The target is a cystatin domain-containing protein from Agamidae.

Target sequence: MFFGGMVIILGSSLLLCDGTRDLAGRNRQVSNAMFKPGAPIPVKINDPGVQRAARFGVYKYNNMSNDIFLFKVSHVIKATVQVVRGMKYKVDVDIGRTVCRKRMHPDLDRCDFQKNKTLKQSFQCDFEVWLIPWLHEVHVPVCICQ

Starting binder sequence: MSEREELIELLREFAPGYSESLIERIAEELTEFMGESILIILLKEALANPERKERMKSKMAEYKEDEYLEEAVDLFMELLLEQ

Predicted complex (target, then binder):
Amino acid sequence: MFFGGMVIILGSSLLLCDGTRDLAGRNRQVSNAMFKPGAPIPVKINDPGVQRAARFGVYKYNNMSNDIFLFKVSHVIKATVQVVRGMKYKVDVDIGRTVCRKRMHPDLDRCDFQKNKTLKQSFQCDFEVWLIPWLHEVHVPVCICQ
Amino acid sequence: MSEREELIELLREFAPGYSESLIERIAEELTEFMGESILIILLKEALANPERKERMKSKMAEYKEDEYLEEAVDLFMELLLEQ
């Protein structure tokens, strides 16, 4: 087992978030003789799928967070989309702490950002969000913030 | 030509016999999930594959009545995105 190797980089906590990352890659094993997996396509930050993906990503963050206040998307930095039995969005976003308390279950879209210097906090996050619209399913396999 | 007009023309290639109003409603529903530019890219890729185009046309043929709007949208999304 290597600590300086690639094994630890696969991060067990990220793989466990959705329980869908068994490293099988079976959805990626489409034969390249007849089909190729969809290539990542750059997407405008105002694309409705990008906005939806960023929203689901921050919901996942809030669900895992122990913070008293909710975070919301401040700015989408960049995004790509990939066709993989649905749409897999990879979004790079800034999120910021709001004035809304998590326990109140507020409408996040109506929450203002914190302005109090001691309460302000922001993170840059990478979200991967897999949407399967015809099954009405959403998965967030990657939610990494720093 | 606008991206909406181009999207509608591409959708017609997979949905022969659909009314113009149904095509327009399908386009509106699809753009709720992704932007017109991305839809155009995906539809052009599907159109460039004759076997895929014919398969999609065949499956869509059953849903050309207005009462099937939701089923048509779901099937279109599935066929376009199942790759």

All structures and effects described here come from computational prediction, not measurement, and real binding may differ.

The starting binder is the working design, and its first mutant combines Glu78Val and Leu81Gln. Glu78 lies against target Trp134. Leu81, in the same helix, nestles among the target's Val83, Gly86, Met87, Pro133 and Trp134, with backbone hydrogen bonds to Arg85 and Gly86. Together the replacements greatly decrease predicted affinity, and no reliable bound structure emerges. A polar amide probably suits this hydrophobic patch poorly, though Val78 may share the blame.

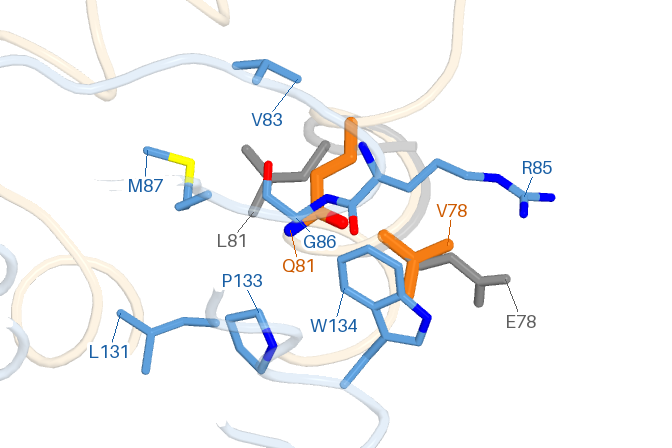
Leu81Gln and Glu78Val beside target Val83, Met87, Pro133 and Trp134, with old side chains gray, new ones orange and target residues blue. Dashes in these pictures mark polar contacts in a single prediction; the text counts only contacts that most of the models share.

The next mutant carries Phe33Tyr, Asp74Glu and Met77Ala. Phe33, in the binder's second helix, and Met77, in its fifth, both touch target Pro133, while Asp74 meets Trp134. Predicted binding drops sharply, and the binder's placement becomes uncertain. Alanine may leave Pro133 poorly covered, but the individual effects cannot be separated.

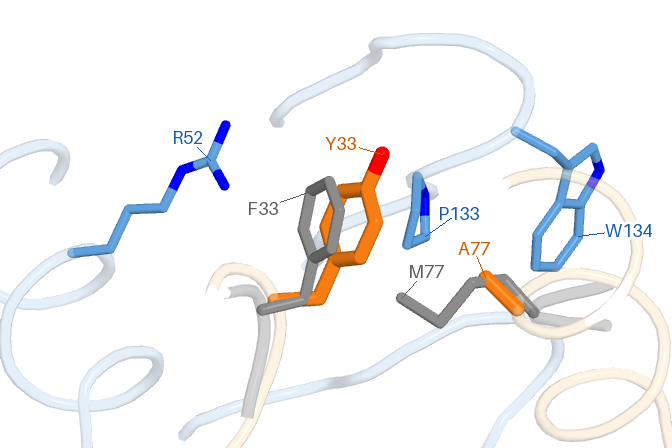
Phe33Tyr and Met77Ala near target Arg52, Pro133 and Trp134.

Gly35Asp alters a binder loop whose backbone hydrogen-bonds to target Asp47, and it comes with Leu81Ser in the hydrophobic patch. The pair is likely a major setback, yielding no credible complex. Aspartate could repel Asp47 or strain a loop suited to glycine, while serine offers little nonpolar surface.

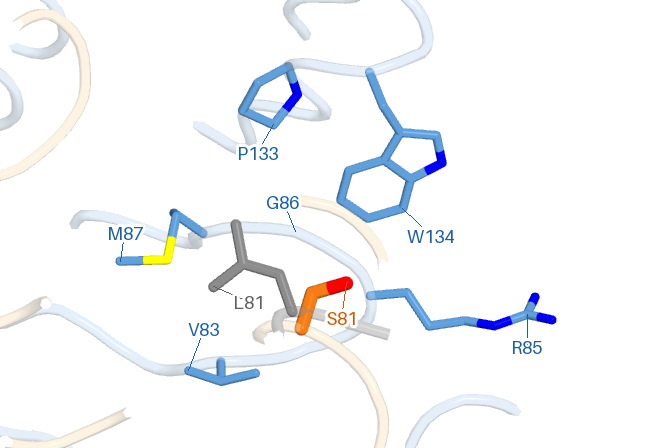
Leu81Ser among target Val83, Met87, Pro133 and Trp134.

Leu81Ser is then made alone, removing the side chain that spans target Val83, Met87, Pro133 and Trp134. It decreases expected affinity, again without a dependable bound structure. Leucine therefore matters in its own right, presumably by filling the patch. The loss is smaller than in the preceding mutant, suggesting that Gly35Asp adds a cost there.

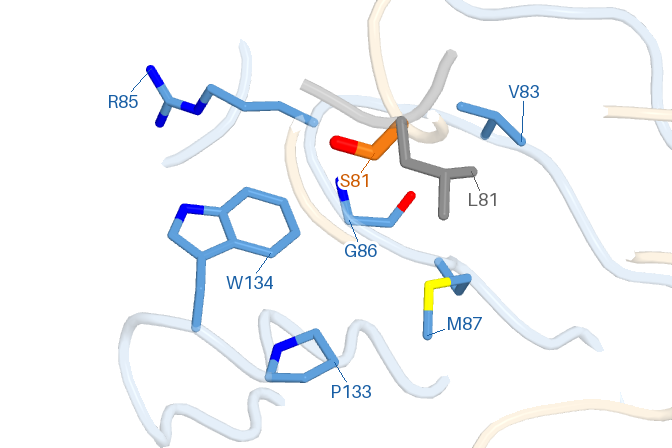
Leu81Ser with target Val83, Arg85, Gly86, Met87, Pro133 and Trp134.

Phe33Leu, Leu81Ile and Gln83Ala change the binder's contact with target Pro133, its residue in the patch, and its terminal residue, which grazes target Val83 and Arg85. Modelled binding falls steeply, with no clear docking position. Isoleucine is as hydrophobic as leucine but branches nearer the backbone, so shape may be at fault, although the other replacements could contribute.

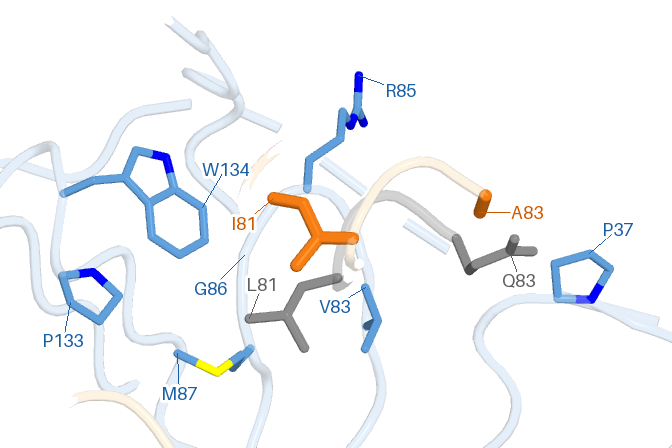
Leu81Ile and Gln83Ala near target Val83, Arg85, Met87 and Trp134.

Glu82Gln neutralizes a residue in the binder's tail that only brushes target Arg85. This is likely a wash. Glutamine makes glancing contact with Arg85 and Trp134, and the glutamate's charge apparently contributes little.

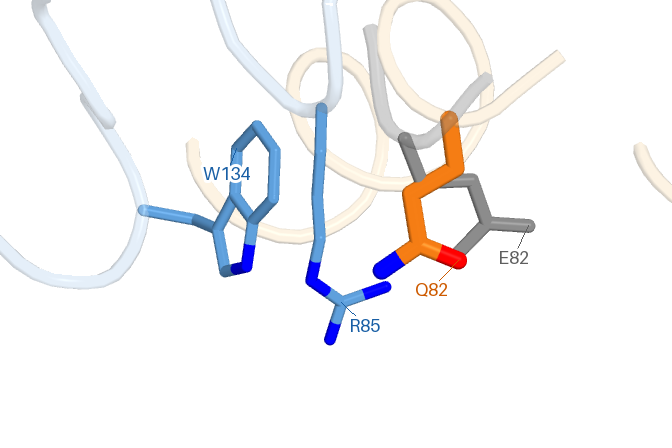
Glu82Gln beside target Arg85 and Trp134.

Thr31Arg replaces a residue of the binder's second helix that skims target Pro48, and Leu81Ile again alters the residue in the patch. Predicted affinity decreases greatly, and no trustworthy complex forms. Both mutants containing Ile81 fare badly, which strengthens the suspicion that the patch needs leucine's shape, though neither isolates it.

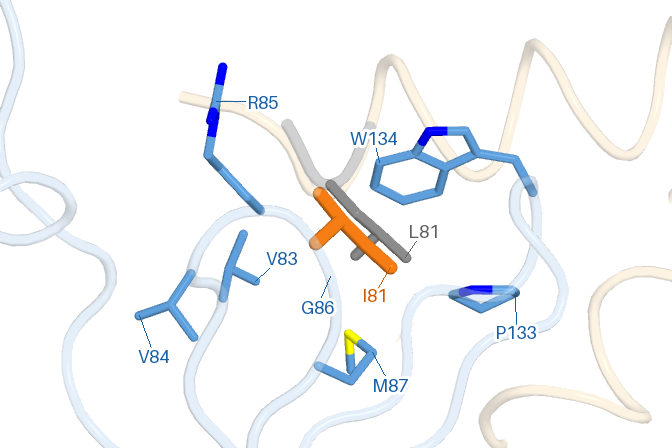
Leu81Ile among target Val83, Met87, Pro133 and Trp134.

Glu78Lys reverses the charge of a binder residue resting on target Trp134, while Glu82Asp shortens the tail residue near Arg85. Computed binding rises, and this mutant becomes the working design. Lys78 and Asp82 both contact Trp134, and binder Asp74 gains a hydrogen bond to target His136. Lysine's long chain and positive charge can suit an aromatic ring, so a better fit around the tryptophan is plausible, but neither replacement can be credited alone.

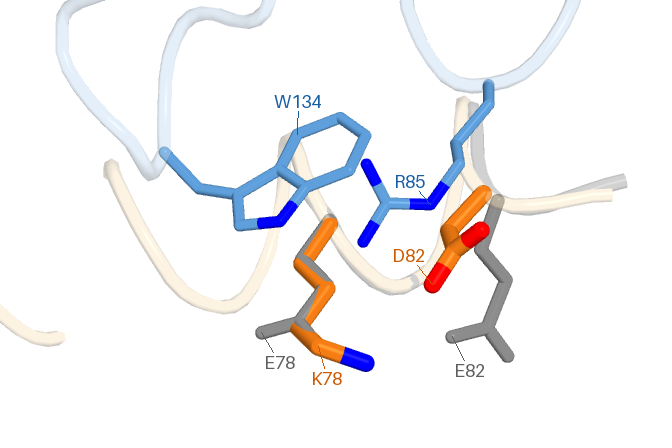
Glu82Asp and Glu78Lys beside target Arg85 and Trp134.

Glu32Asn changes a residue in the binder's second helix whose backbone hydrogen-bonds to target Arg52. It likely makes no real difference and is not kept. Asparagine retains the bond, as one would expect of an interaction made through the main chain.

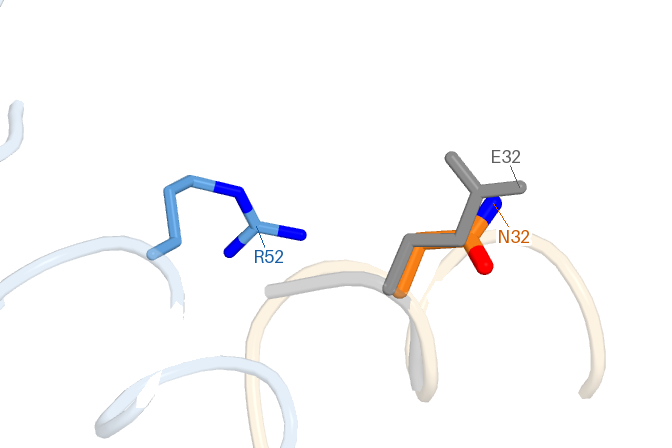
Glu32Asn next to target Arg52.

Ile38Ala trims a side chain in the binder's third helix that sits against target Val43 and Val81. The replacement decreases predicted affinity. Alanine scarcely reaches either valine, so lost hydrophobic contact is the probable cause. The effects also spread: binder Phe33 picks up target Met87, Leu81 loses it, and the bond from Asp74 to target His136 disappears.

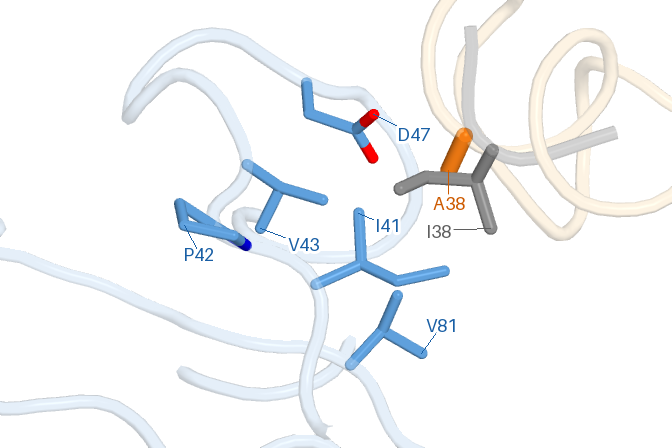
Ile38Ala near target Ile41, Val43 and Val81.

Asp82Gln lengthens and neutralizes the tail residue that lies against target Trp134. Expected binding drops. Glutamine still touches the tryptophan, so the contacts do not explain the loss. The comparison does suggest that Asp82 contributes to the earlier gain.

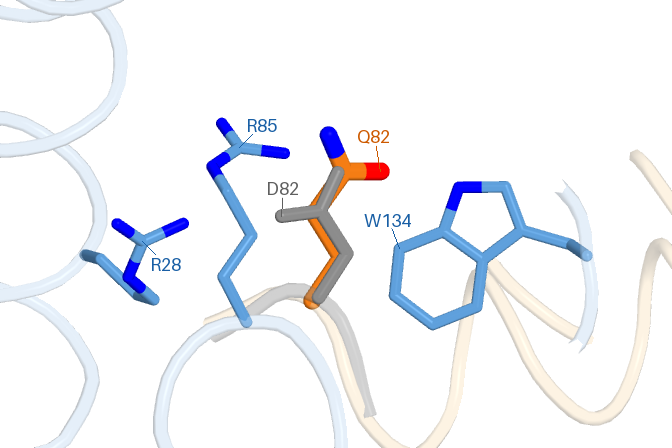
Asp82Gln with target Arg28, Arg85 and Trp134.

Another mutant joins Glu32Lys, Phe33Ala and Ile38Gln. In the working design, the backbones of Glu32 and Phe33 hydrogen-bond to target Arg52 and Tyr89, respectively; Phe33 also covers Pro133, and Ile38 meets Val43 and Val81. The combination is likely a severe setback, leaving the binding geometry unresolved. Lysine may repel Arg52, alanine gives up contact area, and glutamine puts a polar group against valines. Any of these could be responsible.

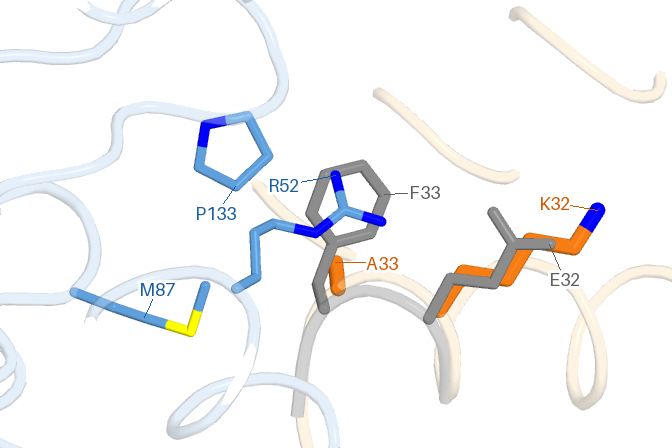
Phe33Ala and Glu32Lys near target Arg52, Met87 and Pro133.

Ser37Asp places an acid in the binder's third helix, where serine makes only faint contact with target Lys44. It increases predicted affinity and enters the working design. Asp37 forms a salt bridge with Lys44, which seems to outweigh its closeness to the target's negative Asp47. Elsewhere, binder Phe33 gains a backbone hydrogen bond with target Gly49, and Ile38 loses its hold on Val81.

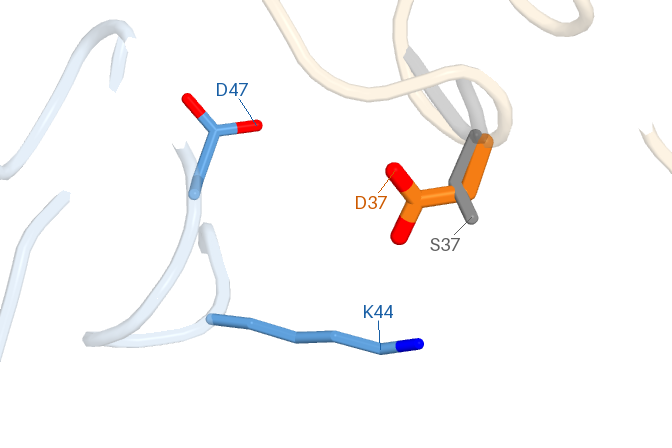
Ser37Asp with target Lys44 and Asp47.

Leu42Met, Leu81Tyr and Asp82Asn are made together. Both binder leucines contact target Val83, Leu81 also fills the surrounding patch, and Asp82 adjoins Trp134. Modelled binding drops heavily, and the binder finds no convincing placement. Tyrosine may be too bulky for the patch, although the other two replacements cannot be cleared.

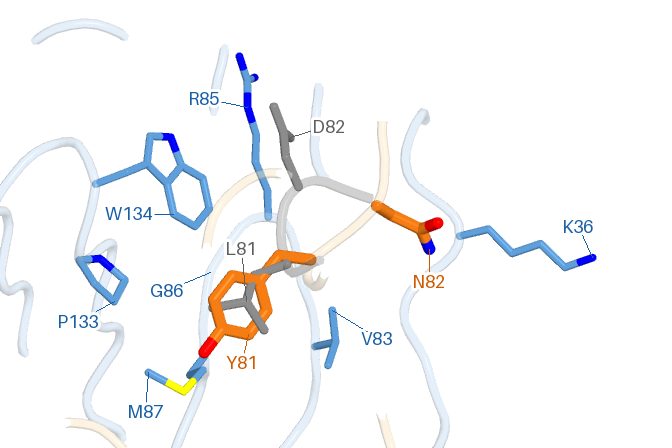
Leu81Tyr and Asp82Asn near target Val83, Arg85, Met87 and Trp134.

Phe33Glu removes the ring that lies on target Pro133, at a position whose backbone bonds to Gly49. It is paired with Arg55Glu, in the binder's fourth helix, which has no persistent target contact. This mutant is likely a large step backward. Glu33 makes a salt bridge and a backbone hydrogen bond with target Arg52, but binder Ile41 loses target Ile41, and binder Leu42 loses target Val83. The charge reversal at 55 may disturb the binder's own helices, though this pair alone cannot establish the cause.

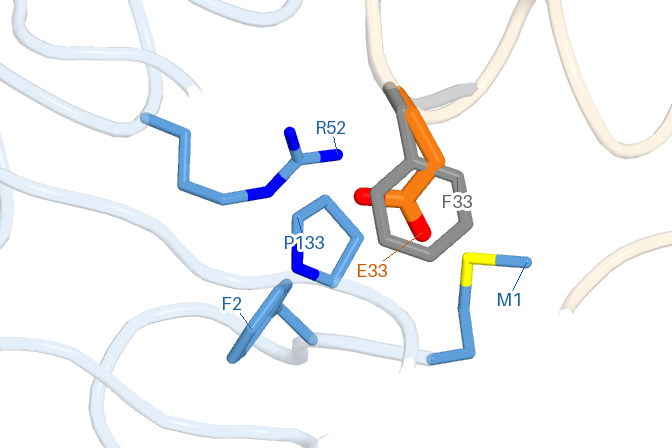
Phe33Glu near target Arg52 and Pro133.

Asp82Tyr puts an aromatic ring on the tail residue beside target Trp134. Computed affinity decreases, even though tyrosine lies against both Arg85 and Trp134. Added contact is evidently not enough. As with glutamine, the position may prefer a short acid, but the contacts give no clear reason.

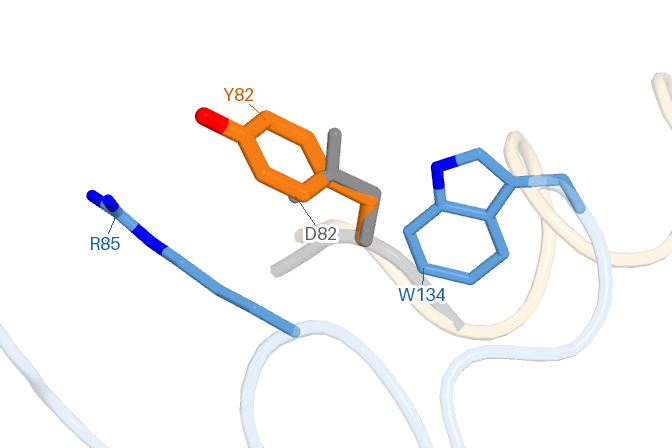
Asp82Tyr beside target Arg85 and Trp134.

Glu32Asn returns with Ile38Leu, changing the residue backbone-bonded to target Arg52 and the one resting on Val43. Predicted binding stays level, and the working design is unchanged. Asn32 keeps the bond, while Leu38 trades Val43 for the target's Ile41 and Val81. One hydrophobic contact seems able to stand in for another here.

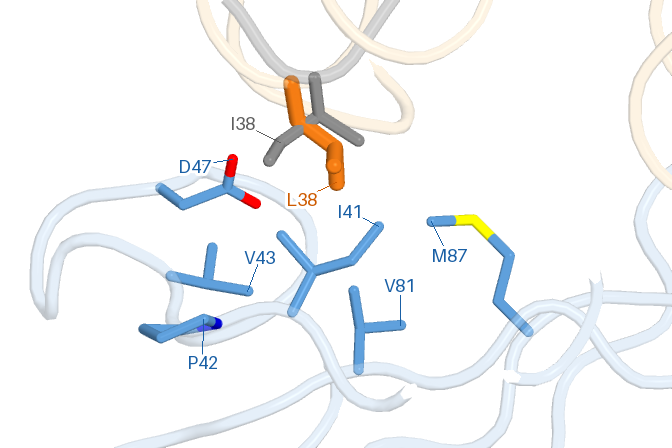
Ile38Leu among target Ile41, Val43 and Val81.

Glu32Asn, Phe33Glu and Met77Leu are combined next. Glu32 bonds through its backbone to target Arg52 and Phe33 to Gly49, and both Phe33 and Met77 touch Pro133. The set is likely an improvement, and it becomes the working design. Asn32 keeps its bond, Glu33 engages Arg52 through a salt bridge and a backbone hydrogen bond, and Leu77 covers Pro133. The salt bridge may help, but it also appears in the much poorer mutant with Arg55Glu. That contrast points either to harm from Glu55 or to Glu33 needing its present partners.

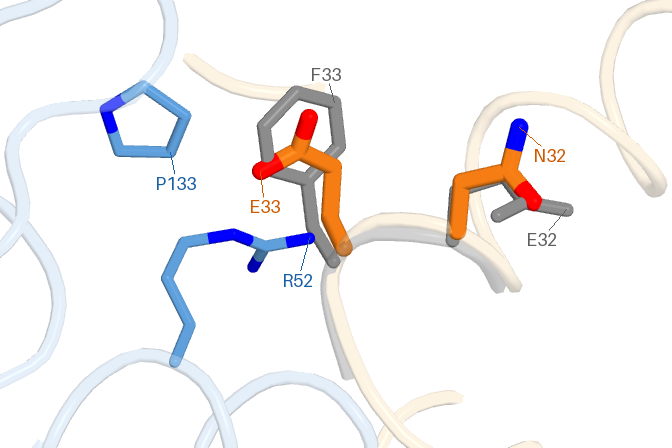
Phe33Glu and Glu32Asn near target Arg52 and Pro133.

This mutant is the best design overall, carrying Glu32Asn, Phe33Glu, Ser37Asp, Met77Leu, Glu78Lys and Glu82Asp. Its interface is modelled with confidence, and it is predicted to bind far better than the starting binder.

Final binder sequence: MSEREELIELLREFAPGYSESLIERIAEELTNEMGEDILIILLKEALANPERKERMKSKMAEYKEDEYLEEAVDLFLKLLLDQ

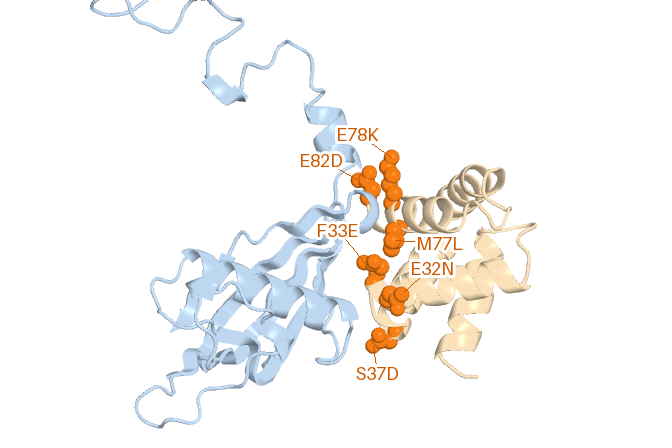
The final complex, with the target pale blue, the binder pale orange and side chains that differ from the start as orange spheres.

For this target, the predictions favor a hydrophobic center bordered by well-placed charges. Binder position 81 calls for leucine, set among the target's Val83, Met87, Pro133 and Trp134, with its backbone bonded to Arg85 and Gly86. Serine there lowers predicted affinity by itself, and every mutant with glutamine, isoleucine or tyrosine there fares badly, though always alongside other replacements. Position 38 needs a substantial aliphatic side chain, isoleucine or leucine rather than alanine. Binder Met34, Ile41, Leu42 and Leu77 extend the nonpolar surface over target Met87, Ile41, Val83 and Pro133, respectively.

At the edges, the predictions favor aspartate at binder position 37 to pair with target Lys44, and aspartate rather than glutamine or tyrosine at 82, joining Asp74 and Lys78 around target Trp134. Glutamate at 33 can pair with target Arg52, but is favored only in the company of Asn32 and Leu77. Position 32 works through its backbone and accepts glutamate or asparagine. On less direct evidence, it is prudent to keep binder Gly35, and to avoid a positive charge near target Arg52 or a charge reversal at binder Arg55.